Researcher: A tryptophan sits in a loop at the edge of this site, next to last in the chain. The target is the T6SS immunity protein Tdi1 C-terminal domain-containing protein from Pseudomonadota, possibly just one domain of it, and the binder is a 68-residue minibinder.

Target: MIDVDDINEAWGWVGMSAVEVLGANAFGNLIIRDEDDHFWCLRPQELVCEPLARSRAALDALAYNQDFLNDWYMPEAVRLAEAALGPLTEGRKYCLKIPSALGGHYGCDNLATVPLAELIRFSGEGAQQFDGLPRWN

Starting binder: VSDLRGYLFVKKFPDEDRIRNLRRLLEANARNPKLSPASKARFREVLEEALAVAEARYRELQREAGRR

Predicted structure:
Amino acid sequence: MIDVDDINEAWGWVGMSAVEVLGANAFGNLIIRDEDDHFWCLRPQELVCEPLARSRAALDALAYNQDFLNDWYMPEAVRLAEAALGPLTEGRKYCLKIPSALGGHYGCDNLATVPLAELIRFSGEGAQQFDGLPRWN
Amino acid sequence: VSDLRGYLFVKKFPDEDRIRNLRRLLEANARNPKLSPASKARFREVLEEALAVAEARYRELQREAGRR
């Protein structure tokens, strides 16, 4: 798993004080509990860390929301990454060489693996650097 | 669904706006006093590659449109 100190160093500027990682997908998306028992979703490839739920009950309700689960687990992207690169080894996650926030696509020429801590640090630096610029929504 | 998230983000901007925005990010990265030289170099490489891909796609779409 990843040390919460690494998360706070890279992403604390969003106003999150992480105390526990509750889950991670194969692309390093994290569900994080902060010190106020609010819950966040960190998505490295999108360069965002956003509030997800304000209580454990609200978070638990998302386990019954199929759209959230499909978005969270990214089954198609994981299938492509596993076909291109093989299964993940311990401590590593799939990543995009060019993050999707910067126009990168989930294709074999843009897939790689990386240690989770490096993914979180790089994505946090990028998100903070670009936060003051026009968003690509 | 998750494959579409990155695609939808990119699809919200015309190719010309994507190219313009990537150039702005390159300029912002080059001027960023808060990043180490190593981090700035890594982001420069990623942004330059993203820009090259966007420019190539734009030229490809212009050729296809000109053939019609």

How do they meet?

Modeller: That tryptophan, the target's Trp136, lies against the binder's Phe13 and Asn21. The binder's second and third helices cover a target helix carrying Phe122, Glu125, Gly126, Gln129 and Phe130, and reach Ile98 and Leu102 in a nearby loop. All structures and outcomes here come from computation, not from experiment.

Researcher: Each trial alters the template, the best binder so far. What happens with arginine in place of Ser2 and phenylalanine in place of Leu47?

Modeller: The variant is inferior by the score. Position 2 only grazes the target's Asp71 either way. The binder's Leu47 touches the target's Leu102 and Phe130, whereas phenylalanine trades Phe130 for Gln129. The binder shifts, and its Asn29 and Asn32 lose their hydrogen bonds to Gln129, perhaps because the ring is too bulky.

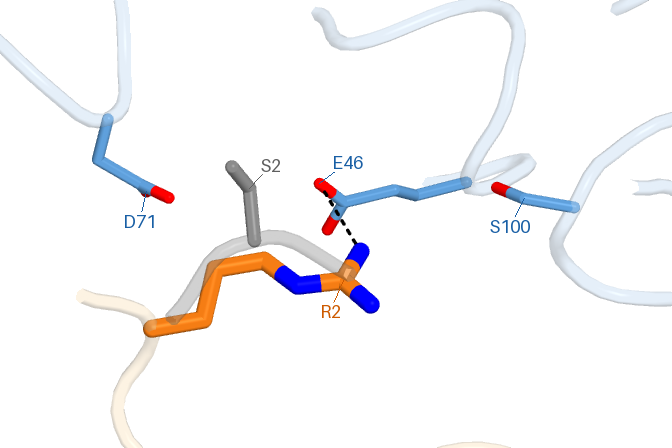
Arginine in place of Ser2 near the target's Glu46, Asp71 and Ser100, with the old binder overlaid on the new pose (old side chain gray, new orange, target blue). Here and below, any dashes link polar atoms that lie close in one sampled model; some don't hold up in repeat predictions, and the text doesn't count them.

Researcher: And alanine in place of Phe43, with phenylalanine in place of Leu47?

Modeller: That is a far poorer predicted binder, with no reliable placement on the target. Phe43 covers the target's Phe122, Glu125 and Gly126, and alanine probably leaves that surface bare, though the other substitution may contribute.

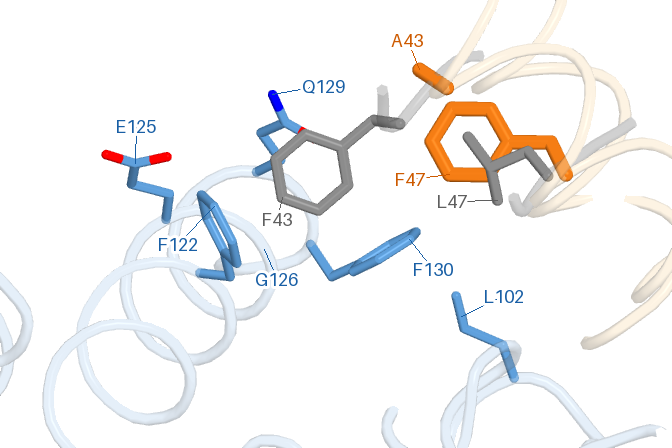
Alanine in place of Phe43 and phenylalanine in place of Leu47, with the target's Leu102, Phe122 and Phe130.

Researcher: What about leucine in place of Val10 and methionine in place of Phe13?

Modeller: Predicted binding is essentially unchanged. In a shifted pose, Leu10 reaches the target's Ala101, and methionine takes over the ring's contact with Trp136. The starting design remains the template.

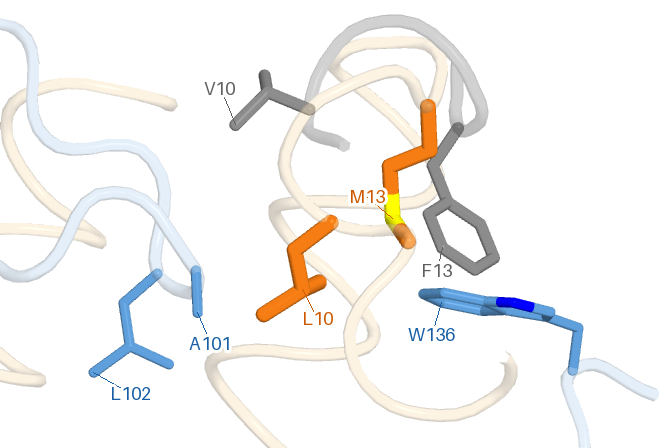
Leucine in place of Val10 and methionine in place of Phe13, overlaid near the target's Ala101 and Trp136.

Researcher: Asparagine in place of Gly6 and tryptophan in place of Phe43?

Modeller: This pair is predicted to strengthen binding, and becomes the template. As the pose adjusts, Trp43 keeps the target's Phe122 and Gly126, leaves Glu125, and adds the target's Leu47 and Phe130. Glycine has no side chain, so it plausibly leaves room for a broad ring. Asn6 merely brushes the target's Arg135, making tryptophan the likelier cause, though it is not tested alone.

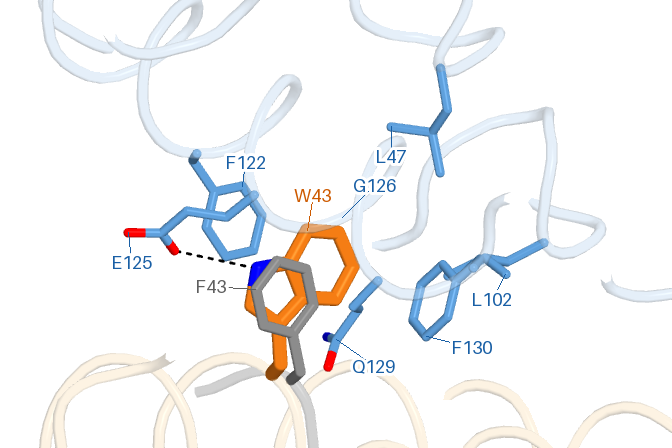
Tryptophan in place of Phe43 among the target's Leu47, Phe122, Gly126 and Phe130.

Researcher: How about glutamine in place of Leu22 and methionine in place of Glu49?

Modeller: The result is superior by the score, and both carry forward. Position 22 exchanges contact with the target's Trp136 for a hydrogen bond to the backbone of Leu102. Met49 lies against the target's Ile98 as glutamate did, and a nonpolar chain should suit that neighbour better, although the binder's Ala50 loses touch with it. Either substitution could be responsible.

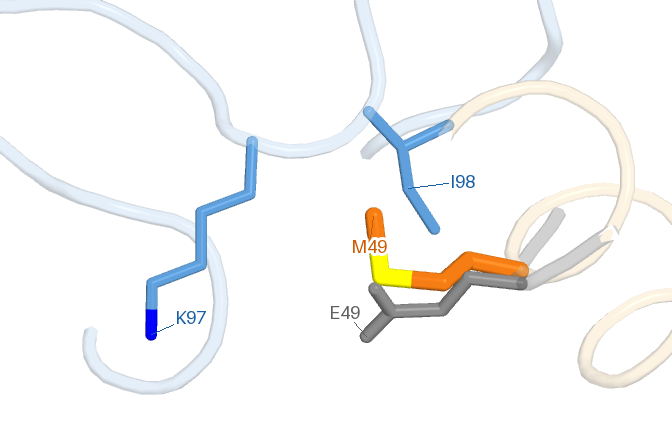
Methionine in place of Glu49 beside the target's Lys97 and Ile98.

Researcher: Tyrosine in place of Phe13 and tryptophan in place of Arg18?

Modeller: The score hardly moves. Position 13 now has no lasting contact with either ring. Trp18 adds the target's Leu102 to the existing Trp136 contact, but the binder shifts and Gln22 loses its hydrogen bond, so gain and loss may cancel.

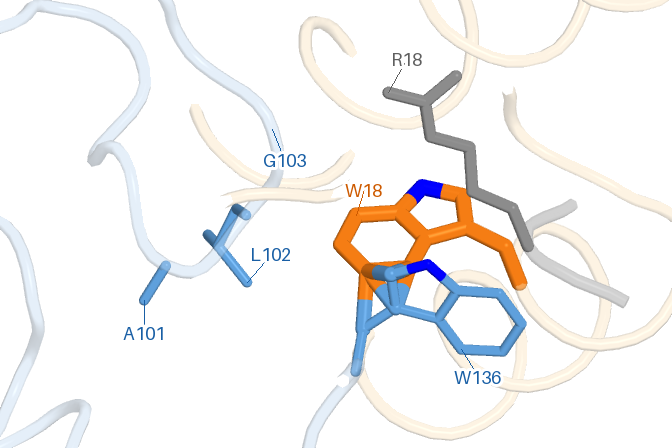
Tryptophan in place of Arg18 near the target's Leu102 and Trp136.

Researcher: Alanine in place of Leu4 and lysine in place of Arg42?

Modeller: It is an equally good predicted binder. Position 4 stays off the interface. Lysine gives up arginine's salt bridge to the target's Glu118 and approaches the like-charged Arg121, yet still rests on Phe122. That packing may matter more than the charge pairing.

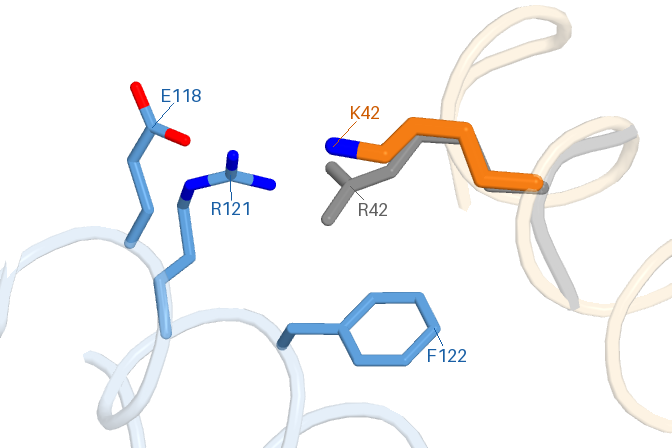
Lysine in place of Arg42 with the target's Glu118, Arg121 and Phe122.

Researcher: What follows from methionine in place of Asn29 and tyrosine in place of Trp43?

Modeller: They are predicted to weaken binding greatly, and no dependable pose emerges. In the template, Asn29 hydrogen-bonds to the target's Gln129, and Trp43 to the backbone of Phe122. Methionine cannot replace the amide, and tyrosine has a different shape and donor position. Either loss could explain it.

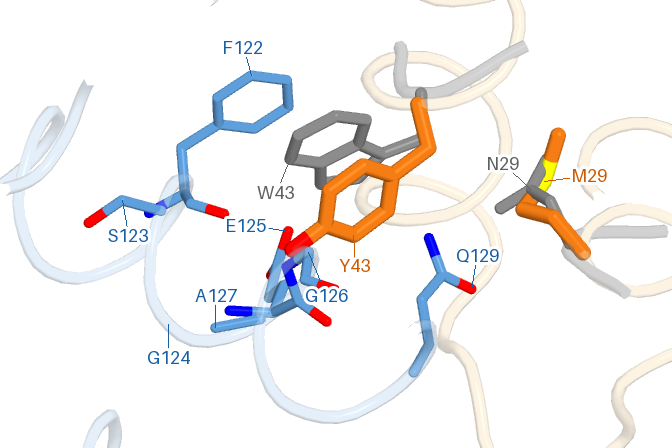
Tyrosine in place of Trp43 and methionine in place of Asn29, laid onto the earlier pose by the target's Phe122, Gly126 and Gln129.

Researcher: Phenylalanine in place of both Leu4 and Gln22?

Modeller: By the score, it is level with the template. Phe4 makes no lasting contact. Phe22 swaps the backbone hydrogen bond for packing against the target's Leu102 and Trp136, while the binder moves and its Leu47 leaves Leu102. Position 22 seems to accept either chemistry.

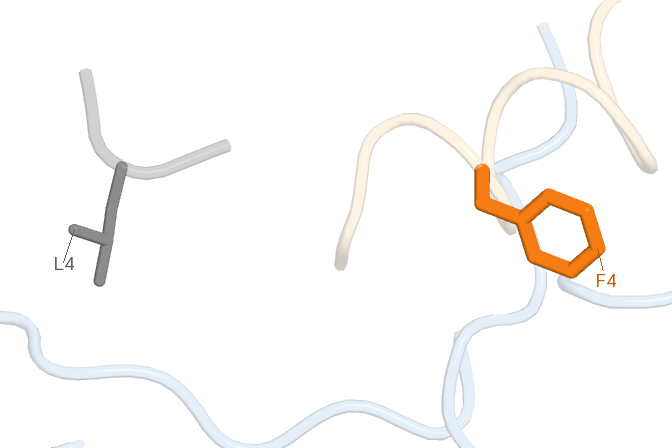
Phenylalanine in place of Leu4, overlaid, with no target residue near enough to draw.

Researcher: Leucine in place of Asn21 and tyrosine in place of Leu35?

Modeller: This variant is far inferior by the score. Asn21 rests on the target's Pro134, whereas leucine only skims Leu133. Tyr35 keeps the contact with the target's Glu125, and both it and the binder's Lys34 gain hydrogen bonds to Gln128. These contacts do not explain so large a drop.

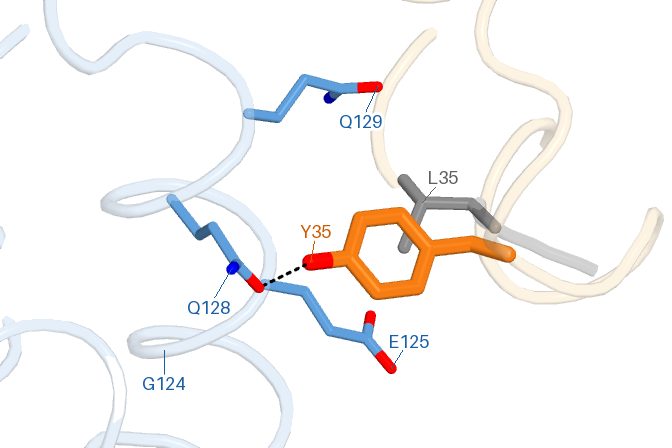
Tyrosine in place of Leu35 near the target's Glu125, Gln128 and Gln129.

Researcher: Methionine in place of Val1 and isoleucine in place of Trp43?

Modeller: Predicted binding weakens sharply, and the binder's placement becomes uncertain. Val1 has no stable contact to lose, which points to position 43. Isoleucine is hydrophobic, but it is short and branched, and its side chain cannot donate a hydrogen bond.

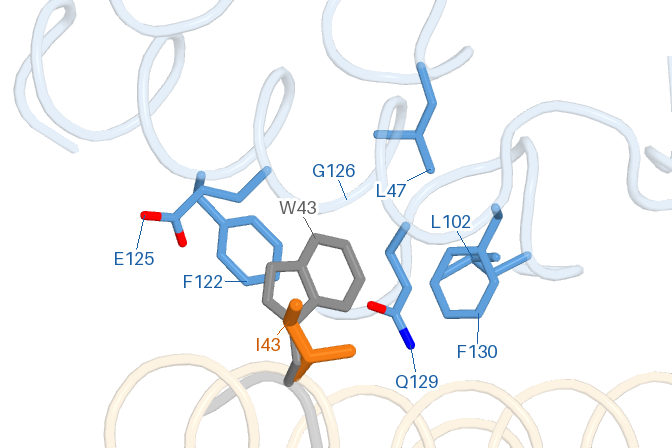
Isoleucine in place of Trp43 with the target's Leu47, Phe122, Gly126 and Phe130.

Researcher: Serine in place of Val1 and tyrosine in place of Arg24?

Modeller: There is no real difference in the score. Position 1 stays clear of the target. Arg24 grazes the target's Pro134, while tyrosine settles against Leu133, apparently to little benefit.

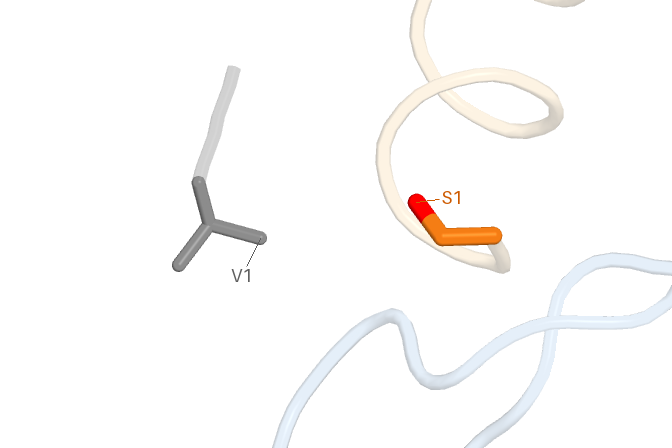
Serine in place of Val1, overlaid, with no target residue within drawing range.

Researcher: Glutamine in place of both Leu4 and Leu47?

Modeller: That makes a poorer predicted binder. Position 4 still has no partner, but Gln47 loses the target's Leu102 and puts a polar amide against Phe130, probably a bad match. In the shifted pose, Trp43 hydrogen-bonds to the target's Glu125 instead of the Phe122 backbone. A new bond from the binder's Arg57 to the target's His105 does not compensate.

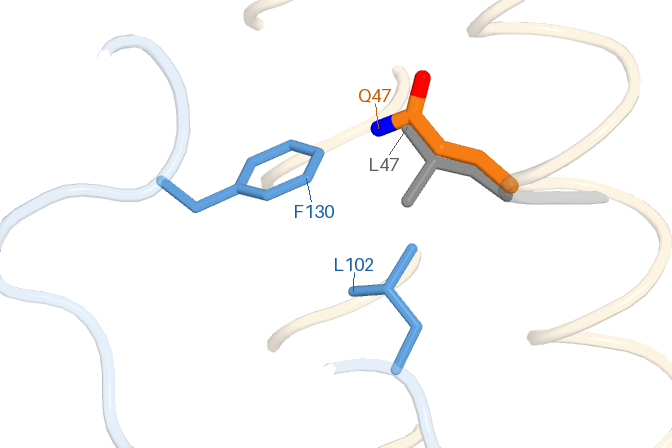
Glutamine in place of the binder's Leu47 beside the target's Leu102 and Phe130.

Researcher: Leucine in place of Phe13 and valine in place of Arg18?

Modeller: Predicted binding holds steady, though the pose moves. Position 13 remains out of contact, and valine loses arginine's contact with the target's Trp136, which therefore looks dispensable.

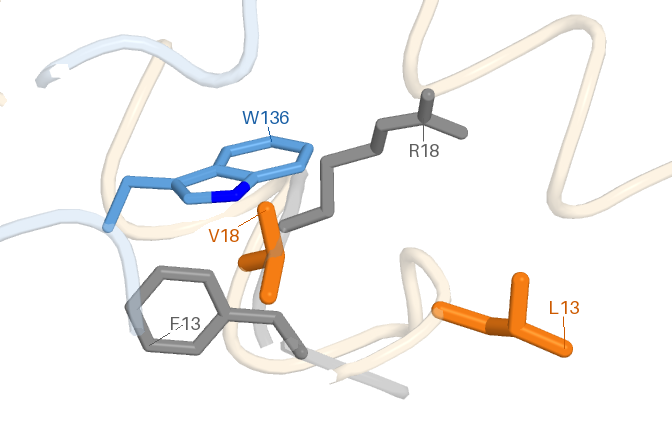
Leucine in place of Phe13 and valine in place of Arg18, overlaid near the target's Trp136.

Researcher: Glutamine in place of Arg5 and tyrosine in place of Arg42?

Modeller: These are predicted to weaken binding. Position 5 loses a faint contact with the target's Glu50. Tyr42 keeps Phe122 without the Glu118 salt bridge, but lysine lost that bridge harmlessly, so the accompanying shift is a likelier cause. The binder's Val46 leaves Phe122, and Trp43 leaves the target's Leu47, again redirecting its hydrogen bond to Glu125.

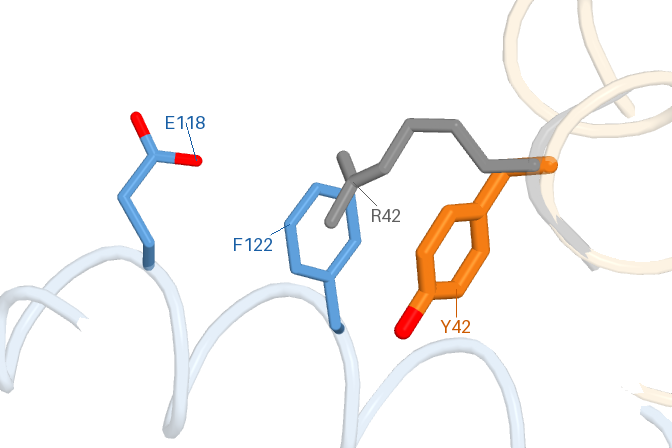
Tyrosine in place of Arg42 near the target's Glu118 and Phe122.

Researcher: Valine in place of Arg18 and isoleucine in place of Trp43?

Modeller: The design is a much poorer predicted binder, without a trustworthy pose. Val18 was tolerated earlier, while Ile43 has now fared badly with different partners. Losing tryptophan's packing and backbone hydrogen bond is the probable reason.

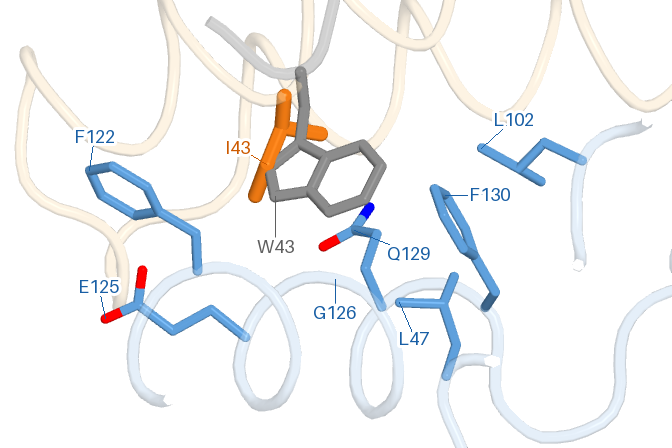
Isoleucine in place of Trp43 amid the target's Leu102, Phe122, Gly126 and Phe130.

Researcher: Methionine in place of Val1 and glycine in place of Phe13?

Modeller: It is neither superior nor inferior by the score. The pose shifts, but neither position holds the target before or after. Met1 being tolerated further implicates Ile43 in their earlier pairing.

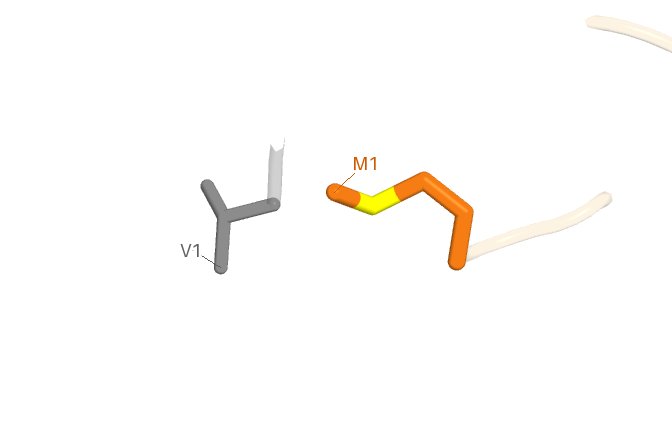
Methionine in place of Val1, overlaid, with no target residue close enough to show.

Researcher: Aspartate in place of Asn21 and isoleucine in place of Ala28?

Modeller: This is a better predicted binder and becomes the template. Position 21 moves from the target's Pro134 to Trp136. Ala28 scarcely reaches Leu133, whereas isoleucine lies against the target's Phe130, plausibly extending the hydrophobic interface. The pose shifts and Gln22 loses its hydrogen bond. The two substitutions cannot be credited separately.

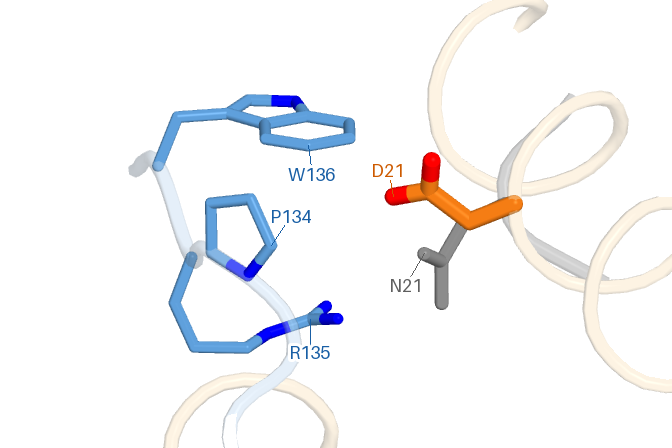
Aspartate in place of Asn21 by the target's Pro134, Arg135 and Trp136.

Researcher: Methionine in place of Val1 and glutamate in place of Asp17?

Modeller: Predicted binding stays much the same, so the template stands. Met1 finds no steady partner, Glu17 only brushes the target's Trp136, and the binder's Arg5 comes near the target's like-charged Arg43.

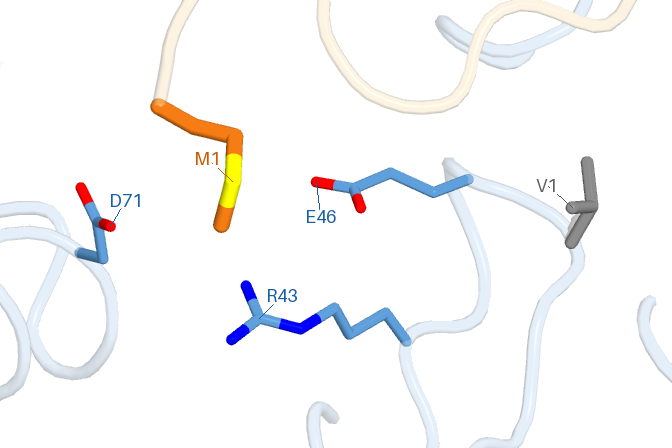
Methionine in place of Val1, overlaid near the target's Arg43, Glu46 and Asp71.

Researcher: Which design is best overall?

Modeller: The one carrying Asn6, Asp21, Gln22, Ile28, Trp43 and Met49. It is far superior to the start by the score, with a confidently predicted interface.

Final binder: VSDLRNYLFVKKFPDEDRIRDQRRLLEINARNPKLSPASKARWREVLEMALAVAEARYRELQREAGRR

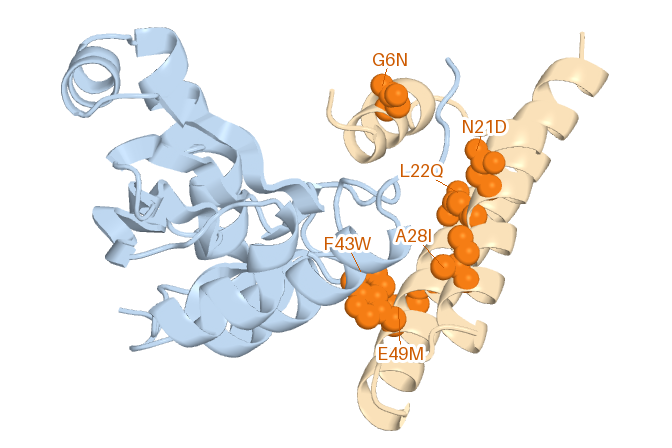
The final complex, with the target pale blue, the binder pale orange and side chains that differ from the start as orange spheres.

Researcher: So what does this target want from a binder?

Modeller: The predictions favor tryptophan at binder position 43, lying over the target's Gly126, among its Leu47, Leu102, Phe122 and Phe130, and hydrogen-bonded to the Phe122 backbone. Around it, the best design places aliphatic Leu25, Ile28 and Leu47 on the target's Phe130, Val46 on Pro99 and Phe122, and Met49 on Ile98. Arginine or lysine suits position 42, along Phe122.

At the polar edge, the favored design keeps Asn29 and Asn32 bonded to the target's Gln129, and Ser39 to Glu125, with Asp21 against Trp136. Binder positions 1, 4, 13 and 18 look tolerant.

The predictions argue against smaller side chains at 43, and against phenylalanine or glutamine at 47. Tyrosine at 35 or 42, leucine at 21 and methionine at 29 also warrant caution, although each appears only alongside another substitution.